The target was thiamine diphosphokinase from Bacteroides heparinolyticus.

Target sequence: METNDGGGGQMTVKNIHNKAEAVVLANGEYPAHPLPSEVLAKAPYVVCCDGAADEYIRRGNIPDAIIGDGDSLSKENMLRYGHLLHRINDQETNDQTKAVNFLLAQGKQRIAILGATGKREDHTLG

Starting nanobody, numbered sequentially along the chain: QVQLQESGGGLVQAGGSLRLSCAASGSTSRIINYDWDRQAPGKQRELVATIRSDGSTNYADSVKGRFTISRDNAKNTVYLQMNSLKPEDTAVYYCNATKPISIHIFRNYWGQGTQVTVSS

Backbone model:
């Protein structure tokens, strides 16, 4: 069941079967494969890491929250949706970890992380 | 389905004021924000102001301090008060409403636009 397909940002098959309560959409490569795309589409709660929100919104969606400093958001989306931006004062963690912690603080347990790699090959640290 | 009708445009001298109205009708419950956008001849459409369901607002830098967006929920109407108008404010002004249609999915509804012309 487990695959080693080498694609960044994809969930494992077993994570899909557990039905996520929330999704973190990281600012890597936007999910393109059918299973991760379905997980994102059906998620009851979606948090975008910074600039991932621009692509999510361009595709006709609105996230529940955005985690980051806002540097990667377009001016229009910052004006319209900047109220969803949460700047978490934790200099020791990246935006993905901040988004997971944000969800855990709300009581979400089954969290899927999508779009985590693919844009910054020199920054894929695991 | 949401329908939007703008009004209040016209010709005004530089330094003058206009108030635009956008009356929303149809299925207007659960609209999460209204925007005013504008488009001048030969230019790309730009977002001017937004107001959210909680009453918070944001403005493009080019209009901050001169324009005020507001809403009257009882009338389902959004306003754009435009003061200290400049010739570069000349454009067709469009009202836009954003409404969720399912979880995370939204639709934008646009009015027909109203012309604002600021003479020097």

The structures and the effect of every swap came from a computer model's assessment of the interface, not from measurement.

The first step made the swap D35W in the binder's CDR1, and the predicted effect was negative. D35 had formed a salt bridge with the target's R80, whereas the tryptophan variant could not be placed on the target with confidence. A small, negatively charged side chain is a natural partner for arginine, so the swap probably cost a useful charge pair while adding bulk that was hard to accommodate. The starting design remained the baseline.

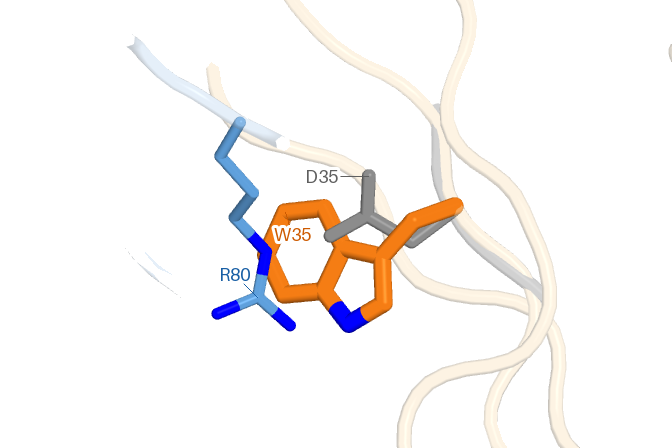
D35W is laid onto the earlier design's pose beside target R80, with the old side chain in gray, the new one in orange and the target's residue in blue. Each close-up shows one of several predicted models, with close polar atoms joined by dashes; the text goes by what most predictions agree on, which may be fewer bonds.

With I103P, in CDR3, predicted affinity decreased. The isoleucine had rested against the target's P44, a simple meeting of nonpolar surfaces, and with proline there was no reliable binding arrangement. Proline has a shorter reach, lacks a backbone NH and restricts the angles the chain can adopt. Either lost packing or a distorted loop could have been responsible, and the swap was dropped.

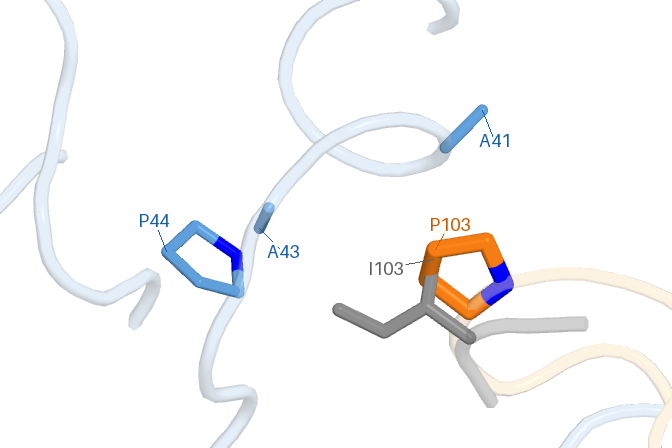
I103P is shown with target residues A41, A43 and P44.

The next step, H104T in CDR3, made the modelled interface deteriorate sharply. The histidine had lain against the target's P44, Y45 and V46 and formed hydrogen bonds with D64 and the backbone of A43, while its own backbone bonded to that of the target's I62. The threonine variant had no dependable pose. A histidine ring offers a flat packing surface with nitrogens that can donate or accept hydrogen bonds, and threonine was probably too short to span the same partners. H104 stayed.

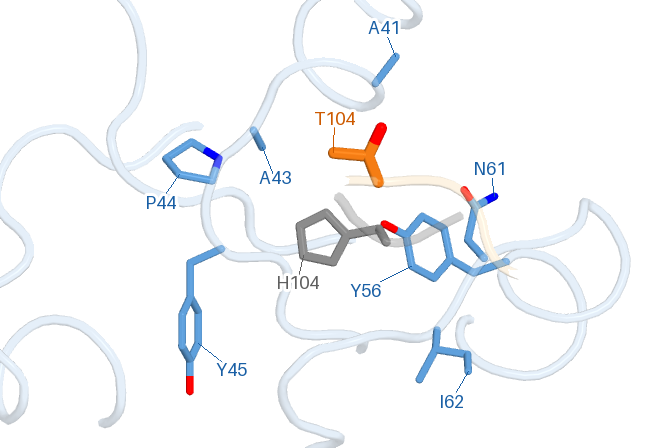
H104T is overlaid on the earlier design's pose, among target residues including A43, P44, Y45 and I62.

R30G, in CDR1, left predicted affinity essentially unchanged. Neither the arginine nor the glycine kept up a contact with the target. Removing a long, charged side chain is a drastic chemical change, but here it fell outside the modelled contact surface, which probably explained the tolerance. The baseline kept R30.

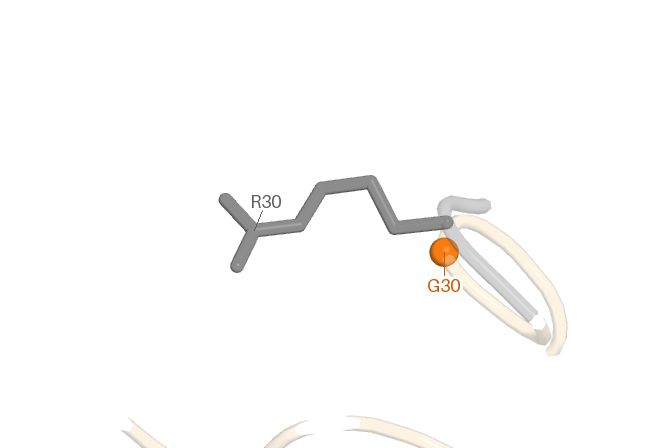
R30G is shown with no target residue near enough to be drawn.

For S102R, in CDR3, the predicted effect was neutral. The serine had no lasting contact with the target, and arginine found none despite its greater reach. Although the binder's neighbouring I103 and H104 both engaged the target, adjacent side chains in a loop can point in quite different directions. The swap was not carried forward.

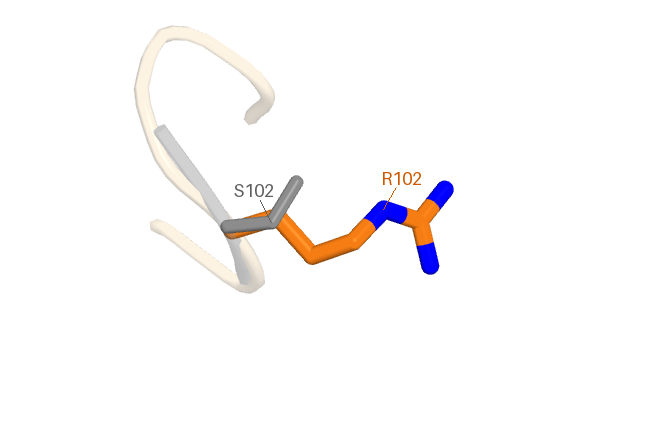
S102R appears alone, as no target residue lies close enough to be drawn.

The following step tried H104L in CDR3, and predicted affinity decreased. In place of histidine's defined seat against the target's P44, Y45 and V46, the leucine variant gave only an uncertain placement. Leucine supplies nonpolar bulk, but its side chain cannot form hydrogen bonds with the target's D64 or the backbone of A43. Together with the threonine result, this suggested that the site depended on ring shape and polar groups in combination. Histidine was again retained.

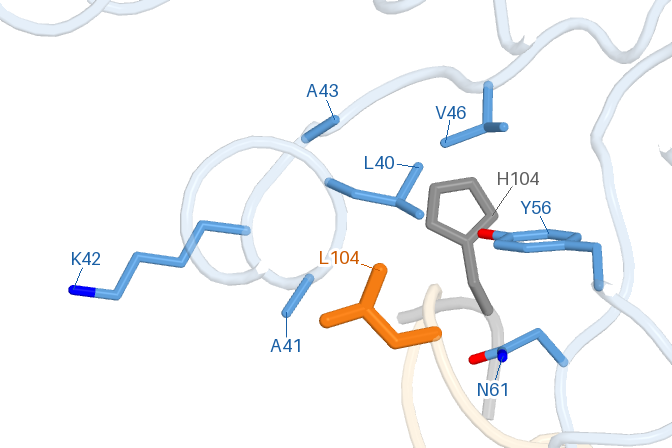
H104L is laid onto the earlier design's pose, with target residues including A41, A43, V46 and Y56.

With I105V, in CDR3, the modelled interface improved greatly. Isoleucine had only grazed the target's G60 and N61, and valine did the same, so the contacts did not explain the gain. Both residues are nonpolar and branched at the beta carbon, but valine is one carbon smaller. It may have let the loop settle more comfortably between the binder's H104 and F106, though that was conjecture. The I105V design became the baseline.

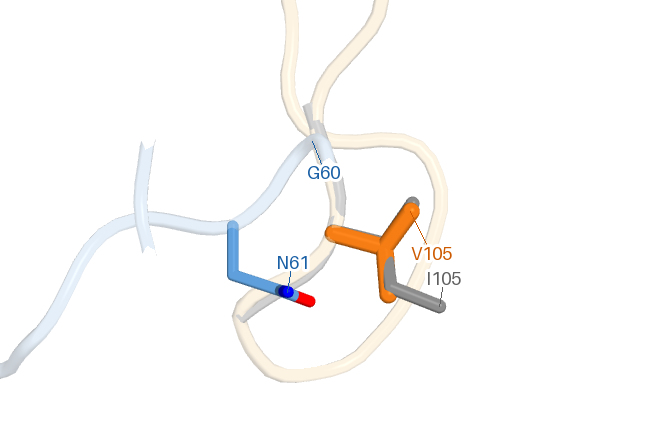
I105V is shown beside target residues G60 and N61.

T50A, in CDR2, had a strongly negative predicted effect. The threonine had made only glancing contact with L79 and R80, in a helical part of the target, and alanine maintained none. So small a loss hardly accounted for the size of the outcome. Threonine's hydroxyl and methyl groups may also have supported nearby binder side chains or filled space beside the helix. T50 was kept, a reminder that a light contact need not mark a dispensable residue.

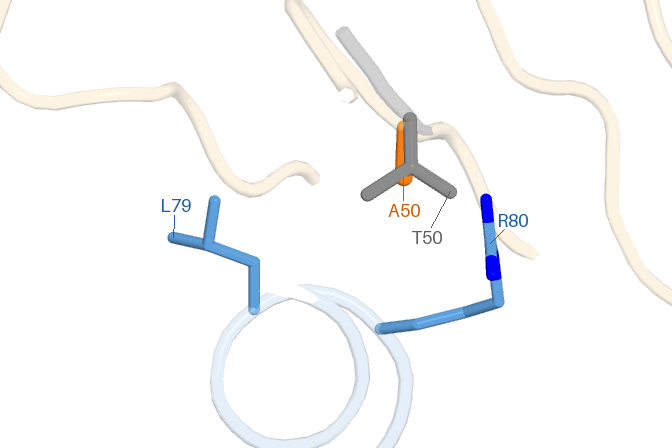
T50A is shown with target residues L79 and R80.

Next came F106L in CDR3, and the modelled interface deteriorated. The phenylalanine had spread across the target's I57, G60, N61 and I62, with a hydrogen bond joining its backbone to that of G60. Leucine preserved that bond but packed against I62 alone. It apparently gave up the broad coverage of the aromatic ring without offering anything in return, and the baseline did not change.

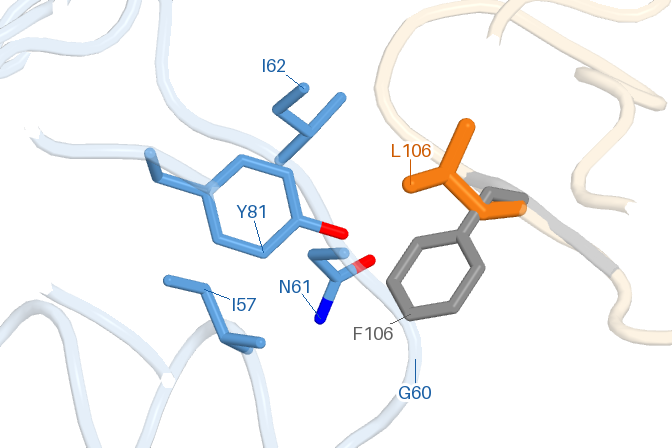
F106L is shown among target residues I57, G60, N61, I62 and Y81.

At the same position, F106V increased predicted affinity. Valine also gave up the ring's wider packing, keeping the backbone hydrogen bond to the target's G60 and the contact with I62. These were the very contacts leucine had made, so they could not explain the opposite outcomes. One possibility was that valine, being beta-branched, favored an extended backbone suited to pairing with the target's main chain. On that reading phenylalanine offered coverage, valine offered a more useful backbone preference, and leucine offered neither. F106V joined I105V in the baseline.

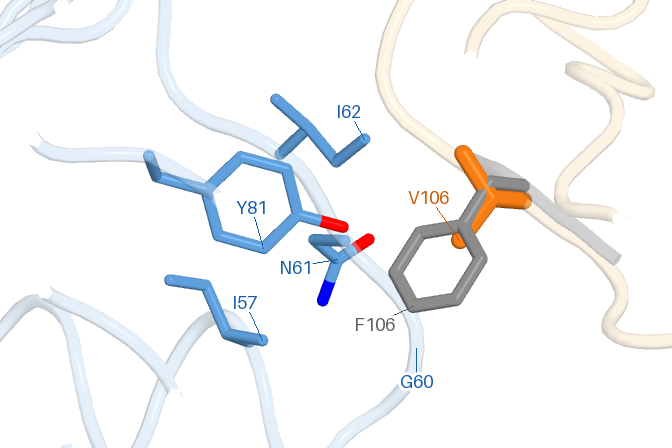
F106V is shown with target residues I57, G60, N61, I62 and Y81.

The step after that made V106Q, and predicted affinity decreased steeply. Glutamine retained the backbone bond to the target's G60, lay against N61 and formed a new hydrogen bond with Y81, but it lost valine's packing against I62. A new hydrogen bond is not necessarily a net gain, because a flexible polar side chain must give up water and freedom of movement to make it. Glutamine also lacked both beta branching and an aromatic ring, in keeping with the earlier interpretation. V106 remained.

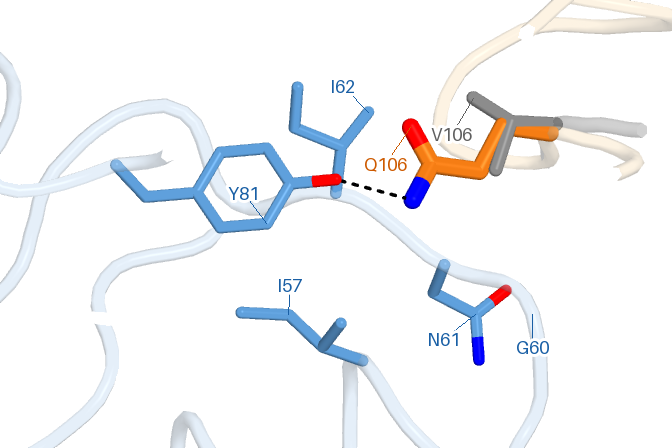
V106Q is shown alongside target residues I57, G60, N61, I62 and Y81.

R30G was then tried on the baseline carrying both valines, and the modelled interface was about as good as before. This CDR1 position again had no persistent contact with the target, with either residue. Elsewhere, the binder's R52 gained a hydrogen bond to the target's H83, while the binder's L47 lost a backbone hydrogen bond to the target's E76. These shifts may have offset each other or simply mattered little. The swap was not adopted.

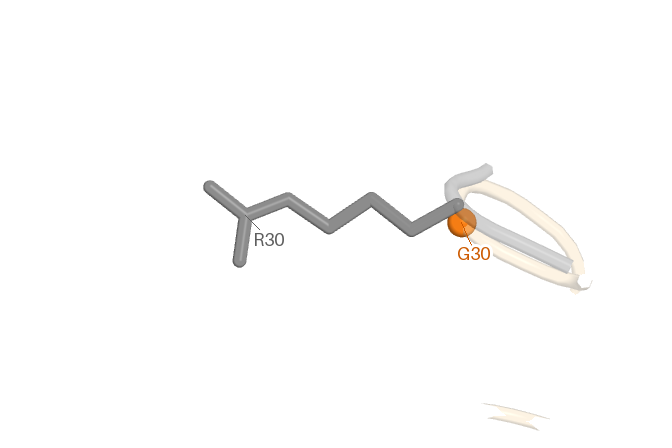
R30G is shown without target residues, none being close enough to be drawn.

For T98N, in CDR3, the predicted effect was negative. Threonine had brushed the target's I62 and Y81, whereas asparagine brushed R80 and Y81. Contacts this faint gave no firm explanation. Asparagine is more polar and lacks threonine's methyl group and beta branch, so it may have been a poorer neighbour for the tyrosine ring or a poorer support for the base of the loop. The baseline was left as it stood.

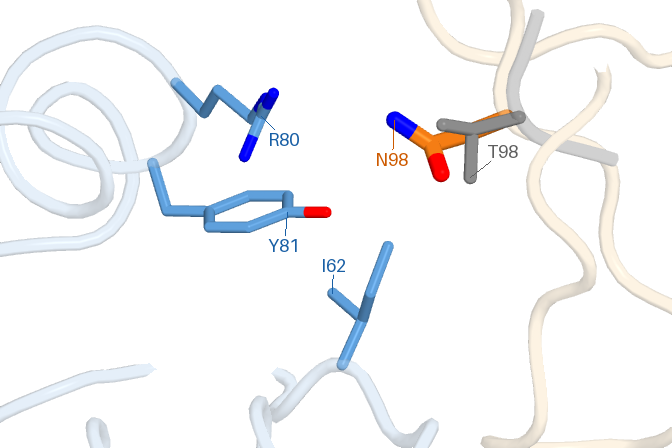
T98N is shown near target residues I62, R80 and Y81.

With N58W, in CDR2, the modelled interface deteriorated markedly. In the baseline, the asparagine had both packed against the target's L79 and hydrogen-bonded to its backbone. No trustworthy pose emerged for the tryptophan variant. A compact amide can approach a main chain closely, and the much larger indole probably could neither reproduce that geometry nor fit beside the helix. N58 was retained.

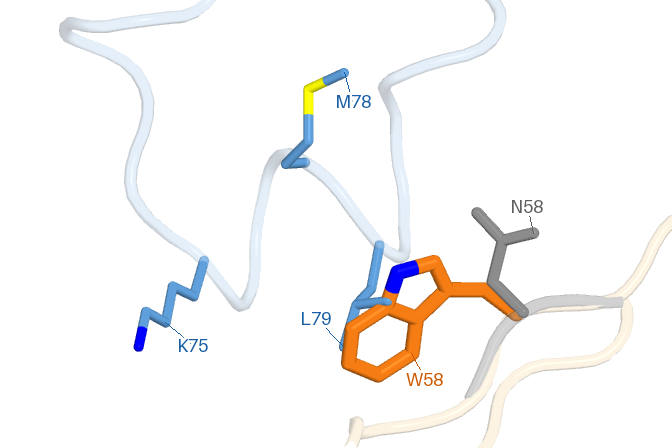
N58W is overlaid on the earlier design's pose, next to target residues K75, M78 and L79.

I103L, in CDR3, made no appreciable difference to predicted affinity. Isoleucine's packing against the target's P44 gave way to light touches along A41, K42, A43 and P44. Set beside the proline result, this suggested that the exact fit against P44 mattered less than having a nonpolar residue of similar size with an ordinary backbone. The baseline kept I103.

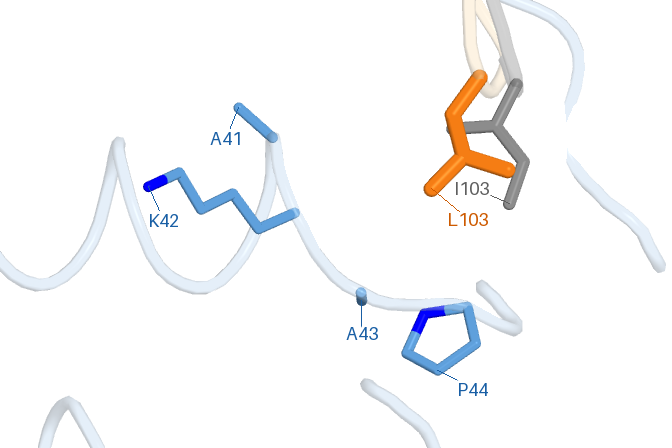
I103L is shown with target residues A41, K42, A43 and P44.

With T98I, in CDR3, the predicted effect was positive. Threonine's faint contacts with the target's I62 and Y81 were replaced by faint ones with R80 and Y81. Asparagine had touched the same residues with the opposite result, so the identity of the partners did not explain the gain. The order of isoleucine, then threonine, then asparagine did follow decreasing hydrophobicity, which hinted that a nonpolar, beta-branched side chain suited this spot. T98I was carried forward.

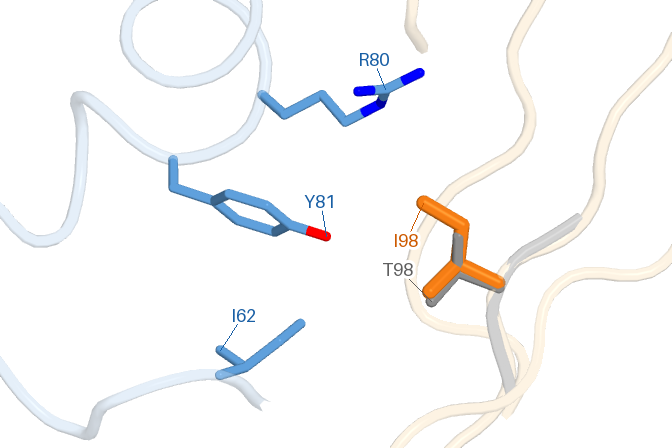
T98I is shown beside target residues I62, R80 and Y81.

The best design overall was T98I+I105V+F106V, whose modelled interface was far better than that of the starting nanobody and was predicted with confidence.

Final sequence: QVQLQESGGGLVQAGGSLRLSCAASGSTSRIINYDWDRQAPGKQRELVATIRSDGSTNYADSVKGRFTISRDNAKNTVYLQMNSLKPEDTAVYYCNAIKPISIHVVRNYWGQGTQVTVSS

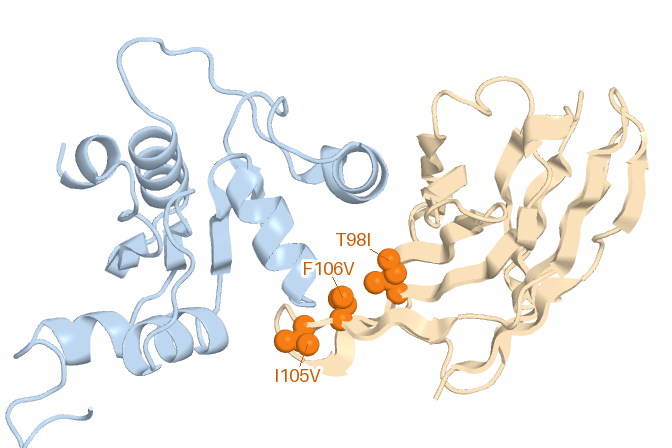
The whole final complex is shown with the target in pale blue, the binder in pale orange and the side chains of T98I+I105V+F106V as orange spheres.

Taken together, the predictions favored a binder that held two patches of this target. On the helical patch, the target's R80 formed salt bridges with the binder's D35 and D37 in the final design, although the like-charged binder residue R45 also lay nearby. The binder's framework residue L47 covered the target's E76, L79 and R80. From CDR2, R52 hydrogen-bonded to the target's H83 and the backbone of L79 and R80, while N58 bonded to the backbone of L79. The swaps supported keeping an acidic side chain at binder position 35, threonine at 50 and a small amide at 58. The roles of D37, L47 and R52 rested on modelled contacts alone, since they were never changed.

On the other patch, formed by the target's A43 to V46 and G60 to D64, the predictions favored a CDR3 anchored by H104, with backbone hydrogen bonds from binder positions 104 and 106 to the target's I62 and G60. Around that histidine they preferred branched nonpolar side chains: isoleucine at 98, isoleucine or leucine at 103, and valine at 105 and 106. The swaps at 30 and 102 made little difference. The changes to avoid were tryptophan at 35 or 58, alanine at 50, proline at 103, threonine or leucine in place of H104, a polar amide at 98 or 106, and leucine at 106. Every predicted gain came from adjusting the size or polarity of a CDR3 side chain while leaving the polar anchors in place.